Tuning a nanobody against Pcc1

The surface this nanobody covers on transcription factor Pcc1, from Nitrososphaeria, consists of a beta strand, a neighboring helix and adjoining loops. It offers backbone hydrogen-bonding groups, a hydrophobic patch and several acidic side chains.

The target sequence is: MQKDPDICIDTKIVIECKDEKDVQTIFKTLNPDNKEFPKGLEMEVQTNRTQFLLKVAFRDNNGEKNNINTLINTIEEIMEHIAIIKEVTKID

The starting nanobody is: QVQLVESGGGLVQAGGSLRLSCAVSGRTFSLIAAGWFRQAPGKEREFVATILWNGDDTLYADSVKGRFTISRDTAKNMVFLQMNSLKIEDTALYYCAVSNRFRRRGGGWNFPMDYWGQGTQVTVSS

Folding the sequences together gives this model.
Amino acid sequence: MQKDPDICIDTKIVIECKDEKDVQTIFKTLNPDNKEFPKGLEMEVQTNRTQFLLKVAFRDNNGEKNNINTLINTIEEIMEHIAIIKEVTKID
Amino acid sequence: QVQLVESGGGLVQAGGSLRLSCAVSGRTFSLIAAGWFRQAPGKEREFVATILWNGDDTLYADSVKGRFTISRDTAKNMVFLQMNSLKIEDTALYYCAVSNRFRRRGGGWNFPMDYWGQGTQVTVSS
Repeated sequence: MQKDPDICIDTKIVIECKDEKDVQTIFKTLNPDNKEFPKGLEMEVQTNRTQFLLKVAFRDNNGEKNNINTLINTIEEIMEHIAIIKEVTKID
Repeated sequence: QVQLVESGGGLVQAGGSLRLSCAVSGRTFSLIAAGWFRQAPGKEREFVATILWNGDDTLYADSVKGRFTISRDTAKNMVFLQMNSLKIEDTALYYCAVSNRFRRRGGGWNFPMDYWGQGTQVTVSS
């Protein structure tokens, strides 16, 4: 019996900030916590000088149907938080 | 780059205490987290504790909860591990490590460590 191929999606977003302080400000809005991250998703955050790097990966979790929509919603929520912080702190 | 130097290891009797220190130097502004790991002879390196570089959030291995406390002084670029109520099974080479990344999956988070120290030996005797 042949199984249908699963979908794997990797998203990389790079945000260039004017200085290292602004990068740390954005990271603090996305601080790690103990809340459960959505099934099938992995997130990695990296800071490097003036860059904030966000990777969100979707991996199949045995046929859960809505994982792509969950990926999109998760990315939208993250970007909304970043946009709000940039407006409040005047980060370009 | 980033360099780490551990100190404070030694020989201690079971039930005793030690405080490990880690001096972090180099390009530290991009650091997100620090941690302590340990490796006993013949075993794989295991997680002990992590702390956010610029925050208060901590995570401990179950085997050390309530006995070990991780802390840091970011103004001095120092990371500490206070070890109380030491047991013979705590005997290991203890490593300090730091990361400019964090990763989330499910209900947990971890920090893939980017820079490692050479380790300091802790030996607990009966």

Numbering is sequential along each chain and follows no antibody scheme, and every mutation is in the binder. Its CDR3 loop runs along the target strand, while CDR1 meets the helix and the strand's end. All structures and binding effects here are computed, and none has been tested experimentally.

Round 1 combines Arg101Met, Phe102Asn and Arg104Trp in CDR3. Arg101 forms a salt bridge with target Glu44, Phe102 rests on target Phe27, Pro32, Met43 and Val45, and Arg104 pairs with target Asp33 while lying against Phe37 and Met43. Hypothetically, would these mutations make binding worse or better? Worse, by prediction, so the starting design remains the current lead. No reliable complex emerges, possibly because hydrophobic packing and charge pairing are removed together.

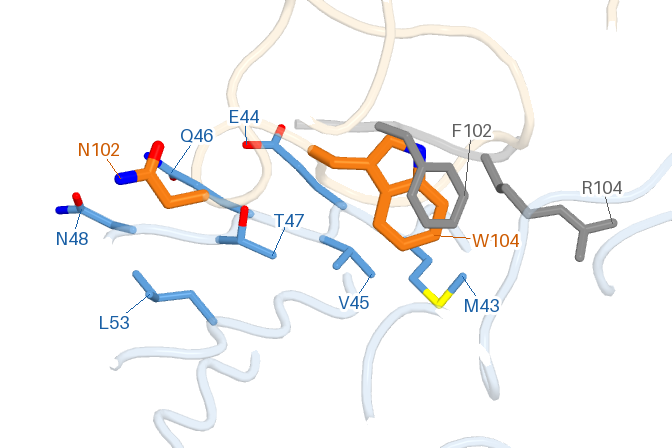
Arg104Trp and Phe102Asn are overlaid on the earlier pose near target Met43 to Asn48, with old side chains gray, new ones orange and target residues blue. Only one of the repeated predictions is pictured each time, with dashes for its possible hydrogen bonds; a bond that most other predictions lack is treated as absent in the text.

Round 2 tries Phe29Tyr and Gly106Thr. Phe29 touches target Glu20 and makes a backbone hydrogen bond to Gln24, while Gly106 bonds backbone to backbone with target Phe37. Which direction does predicted binding move? It stays about flat, and neither mutation is kept. Thr106 hydrogen-bonds to the target backbone from Phe37 to Lys39, but Tyr29 loses the Gln24 bond, so the effects may cancel.

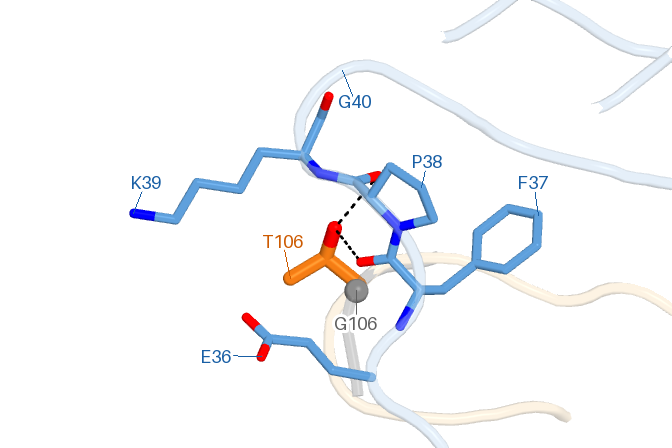
Gly106Thr is shown beside target Glu36 to Gly40.

Round 3 pairs Arg101Val with Gly107Ser. Arg101 contacts target Glu44 and Gln46, whereas Gly107 only grazes target Glu36 and Phe37. Does the pair reduce affinity? No, computed affinity seems steady, and the current lead stands. Val101 packs against both of arginine's partners, suggesting that the salt bridge is dispensable, though some contacts with target Gln24 and Pro32 disappear elsewhere.

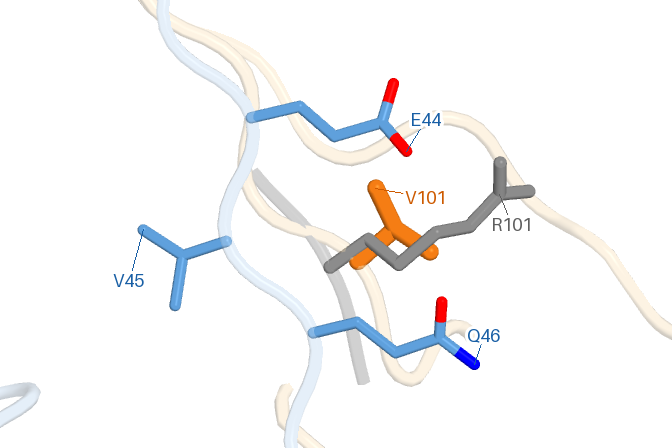
Arg101Val is shown with target Glu44, Val45 and Gln46.

Round 4 makes Arg101Asn and Arg104Phe, replacing the arginines that pair with target Glu44 and Asp33. Is this variant at least as good as the current lead? No, it is predicted to fall short and is dropped. Its placement is uncertain. Since Arg101 has been replaced without apparent harm, suspicion falls on Phe104, whose ring cannot make arginine's polar contacts, although Asn101 may contribute.

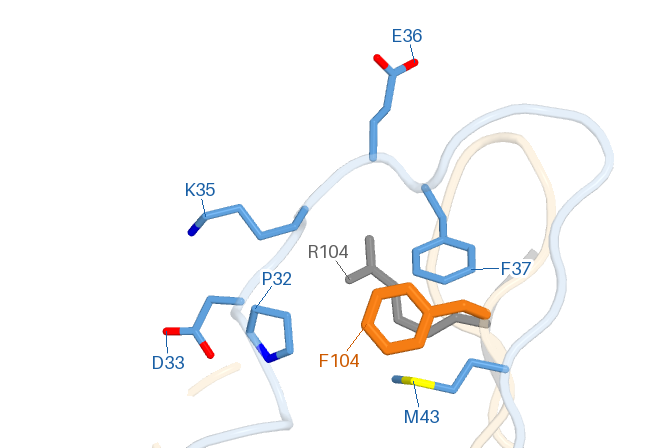
Arg104Phe appears among target Asp33, Lys35, Phe37 and Met43.

Round 5 brings Ser30Leu and Gly107Ser. Ser30 hydrogen-bonds to target Thr47 and the backbone of Arg49, and Gly107 lies at the interface's rim. Do the mutations strengthen binding? No, modeled binding stays about the same, and the current lead holds. Leu30 packs against target Gln24, Thr47 and Arg49, and Ser107 against target Glu36. This may only offset the lost Arg49 bond and packing lost elsewhere.

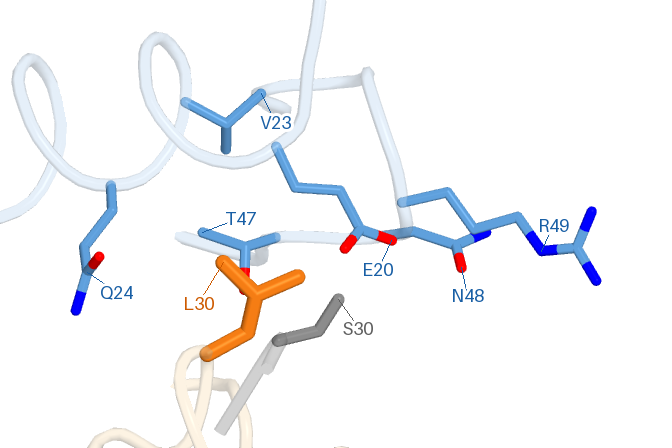
Ser30Leu is drawn near target Gln24, Thr47 and Arg49.

Round 6 introduces Ser30Arg and Asn100Phe, where both existing residues hydrogen-bond to target Thr47. Would binding become worse or better? Worse, in the prediction, and both are discarded. The variant finds no dependable binding position, perhaps because bulky side chains fit poorly where small polar ones meet the target backbone.

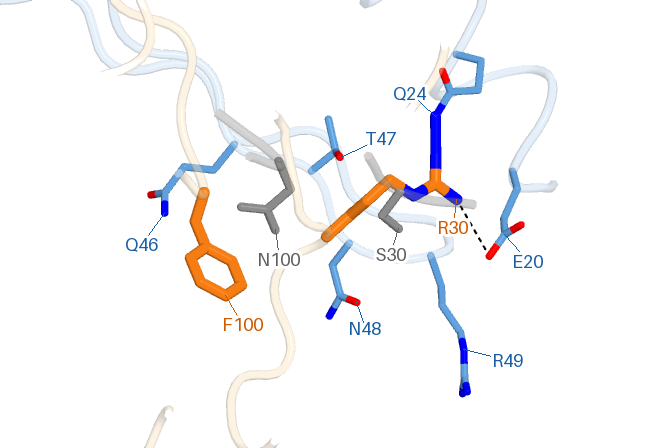
Ser30Arg and Asn100Phe are shown near target Gln46 to Arg49.

Round 7 tests Arg101Thr with Gly107Ser, again changing the partner of target Glu44 and the glycine near target Glu36. Which way does predicted binding move? Upward, and this becomes the current lead. Thr101 packs against target Glu44 and Gln46, Ser107 makes no lasting contact, and binder Leu31 gains a backbone bond to target Gln24. Only threonine versus valine separates this from round 3. Its hydroxyl may suit the polar surroundings, though the local contacts do not explain the difference.

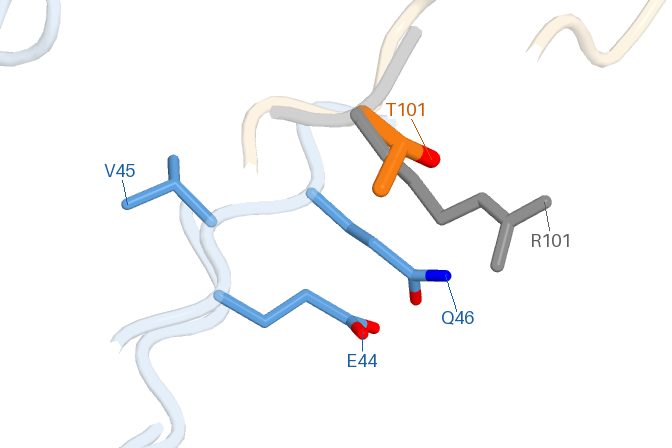
Arg101Thr is shown against target Glu44, Val45 and Gln46.

Round 8 combines Phe29Ser, Leu52Arg and Arg105Tyr. Phe29 lies against target Glu20, Leu52 in CDR2 brushes target Asn31, and Arg105 forms a salt bridge with target Glu42. Do these reduce affinity? No, predicted affinity seems to increase, and all three are carried forward. Ser29 adds a hydrogen bond to Glu20, Tyr105 packs against Glu42, and Arg52 hardly reaches the target. A hydroxyl plausibly suits Glu20 better than a phenyl ring does, but no mutation is isolated.

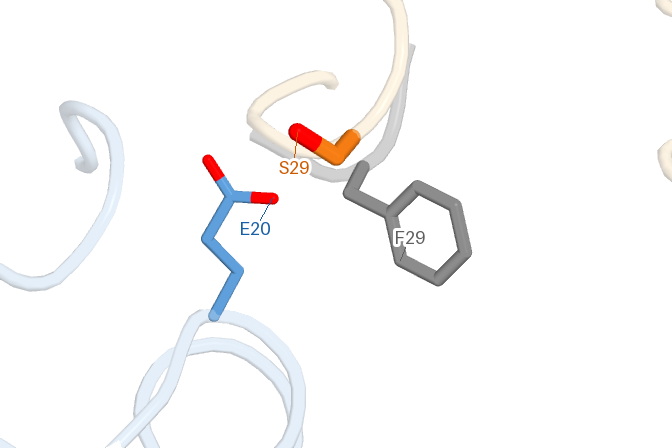
Phe29Ser is shown beside target Glu20.

Round 9 tries Arg27Met and Tyr105Asn. Arg27 touches target Arg49 despite their like charges, and Tyr105 rests on target Glu42. Does the variant at least match the current lead? No, it is predicted to fall far short and is set aside. Asn105 hydrogen-bonds to Glu42, but Met27 makes no stable contact, and binder Ser29 loses its bonds to target Glu20 and Gln24. CDR1 appears to shift, and the bonds it gains may not compensate.

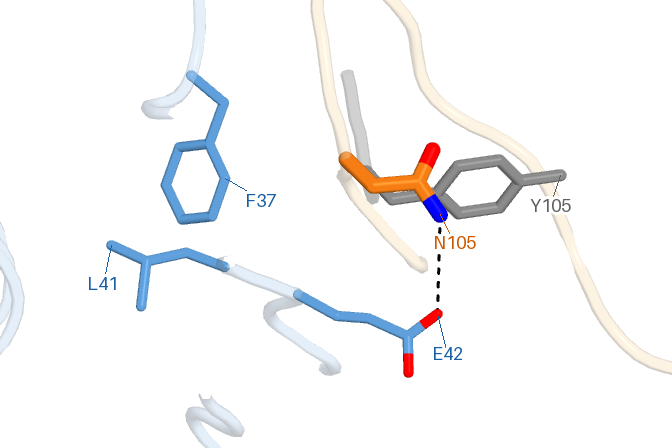
Tyr105Asn is drawn with target Phe37, Leu41 and Glu42.

Round 10 makes the reversions Ser29Phe and Ser107Gly. Ser29 hydrogen-bonds to target Glu20 and Gln24, while Ser107 skims target Glu36. Does reverting strengthen binding? No, modeled binding gets much weaker, so both serines stay. Phe29 still touches Glu20 but makes neither bond, and Gly107 remains marginal, making position 29 the likelier cause.

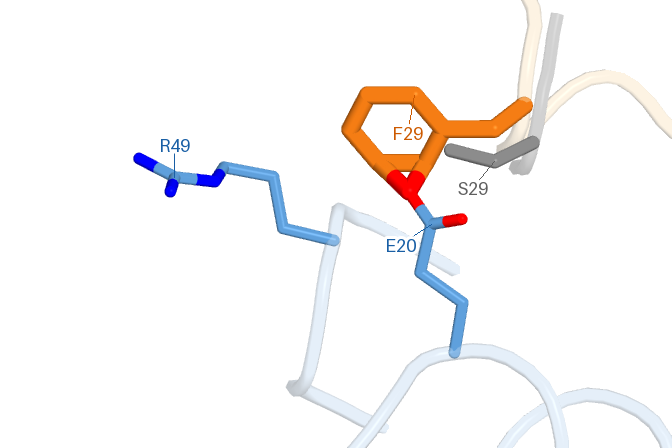
Ser29Phe appears with target Glu20 and Arg49.

Round 11 introduces Thr101Tyr and Arg104Tyr. Thr101 sits against target Glu44 and Gln46, and Arg104 against target Phe37 and Met43, with a backbone bond to the latter. Would these make a worse binder or a better one? Far worse, as computed, leaving the current lead unchanged. No convincing complex forms, perhaps because rigid rings disturb the pairing of CDR3 with the target strand.

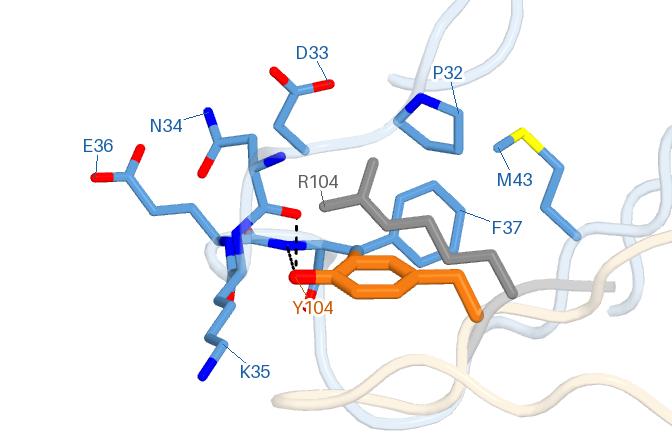
Arg104Tyr is shown near target Pro32 to Phe37 and Met43.

Round 12 pairs Asn100Ser with Thr101Trp. Asn100 bonds to target Thr47 through both backbone and side chain, while Thr101 touches target Glu44 and Gln46. Where does predicted binding go? Sharply downward, and neither is kept. The new contacts are uncertain, but serine may be too short to replace asparagine, and tryptophan may crowd the strand.

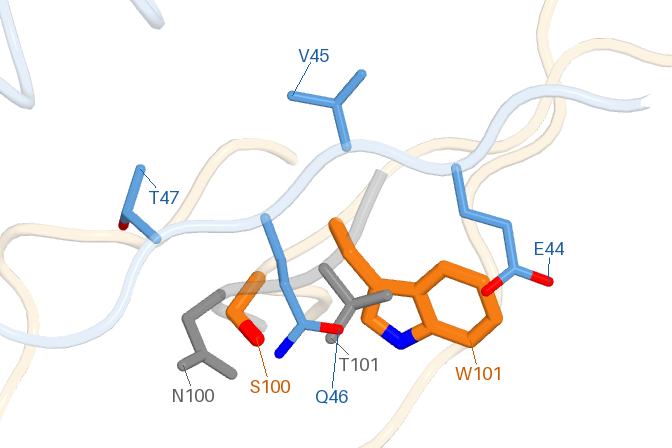
Thr101Trp and Asn100Ser are drawn along target Glu44 to Thr47.

Round 13 tests Arg52Ser and Thr101Ile. Arg52 lightly brushes target Phe27 and Asn31, and Thr101 lies on target Glu44 and Gln46. Do the mutations reduce affinity? Yes, predicted affinity seems to drop greatly, and the current lead stays. Ile101 keeps threonine's partners, Ser52 has no persistent contact, and binder Asn100 loses a bond to target Thr47. The larger, nonpolar isoleucine may nudge its neighbor, although losing Arg52 could also matter.

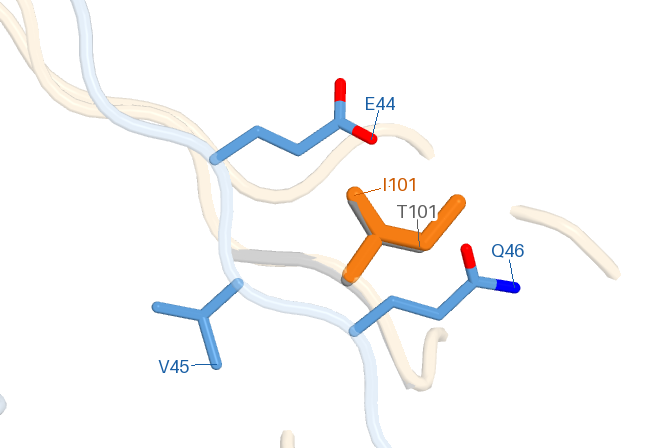
Thr101Ile is shown with target Glu44, Val45 and Gln46.

Round 14 makes Phe102Trp and Tyr105Val. Phe102 nestles against target Phe27 and Met43 and pairs with the Val45 backbone, while Tyr105 covers target Glu42. Does this variant clear the bar set by the current lead? No, it is predicted to miss by a wide margin and is dropped. With no trustworthy placement, an oversized ring at 102 and reduced packing at 105 both remain possible causes.

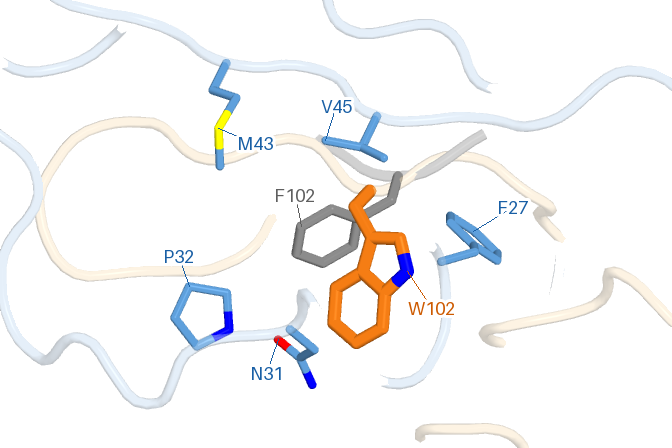
Phe102Trp appears among target Phe27, Pro32, Met43 and Val45.

Round 15 combines Ser30Asn and Arg103Thr. Ser30 hydrogen-bonds to target Thr47 and Arg49, and Arg103 forms salt bridges with target Glu42 and Glu44. Do they strengthen binding? Yes, modeled binding strengthens, and the variant becomes the current lead. Asn30 keeps serine's bonds and adds packing on target Thr47, Asn48 and Arg49, while Thr103 rests on Glu44. Binder Tyr105 and Phe111 also reach target Arg59 and Phe27, respectively. Adding packing while retaining the Arg49 bond, which Leu30 loses, may explain the gain, though either mutation could be responsible.

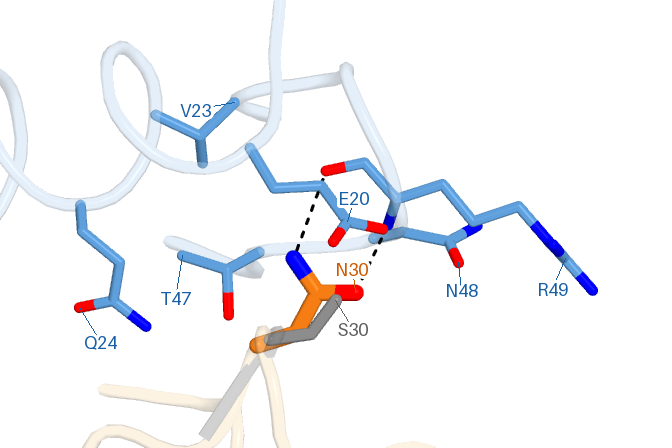
Ser30Asn is shown near target Thr47, Asn48 and Arg49.

Round 16 tries Arg27Lys and Thr101Ile. Arg27 now forms a salt bridge with target Glu20 and touches Arg49, while Thr101 still meets target Glu44 and Gln46. Hypothetically, is the result worse or better? Far worse, by prediction, and both are discarded. No reliable arrangement emerges. Isoleucine also accompanies the decline in round 13, but lysine's inability to mimic arginine's flat charged group could contribute.

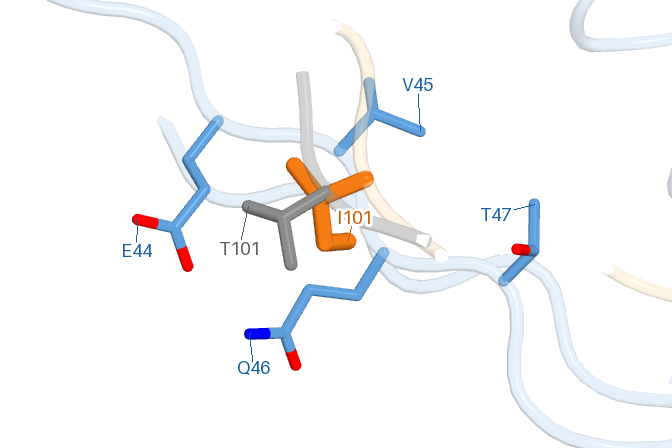
Thr101Ile is overlaid on the earlier pose beside target Glu44 to Thr47.

The best design comes from round 15 and carries Phe29Ser, Ser30Asn, Leu52Arg, Arg101Thr, Arg103Thr, Arg105Tyr and Gly107Ser. It is predicted to bind far better than the start, with moderate confidence in the modeled interface.

Its sequence is: QVQLVESGGGLVQAGGSLRLSCAVSGRTSNLIAAGWFRQAPGKEREFVATIRWNGDDTLYADSVKGRFTISRDTAKNMVFLQMNSLKIEDTALYYCAVSNTFTRYGSGWNFPMDYWGQGTQVTVSS

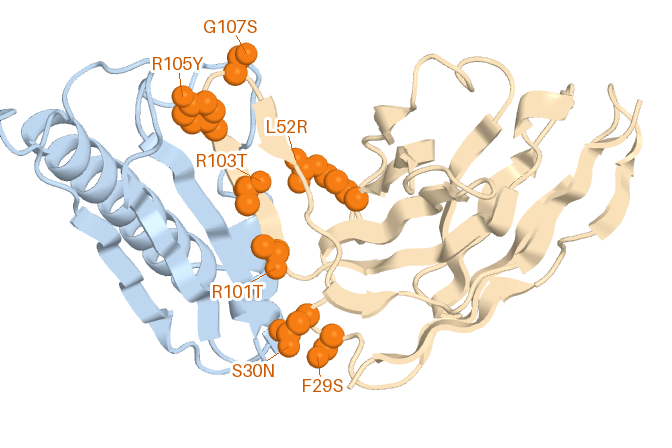
The final complex shows the target in pale blue and the binder in pale orange, with side chains that differ from the start as orange spheres.

For this target, the predictions favor a CDR3 whose Asn100, Phe102, Arg104 and Gly106 pair backbone to backbone with target Thr47, Val45, Met43 and Phe37, respectively, with Phe102 covering the hydrophobic patch. Between them, they favor small polar threonines at 101 and 103 and a tyrosine at 105, so the acidic strand does not appear to need salt bridges. In CDR1, they favor keeping Arg27 and placing compact hydrogen-bonding side chains at 29 and 30, facing target Glu20 and the Arg49 backbone.

The predictions argue against aromatic residues or isoleucine at 101, a return to phenylalanine at 29, and replacing Arg27, Asn100, Phe102, Arg104 or Tyr105. Because those mutations all come in combinations, each warning remains an inference.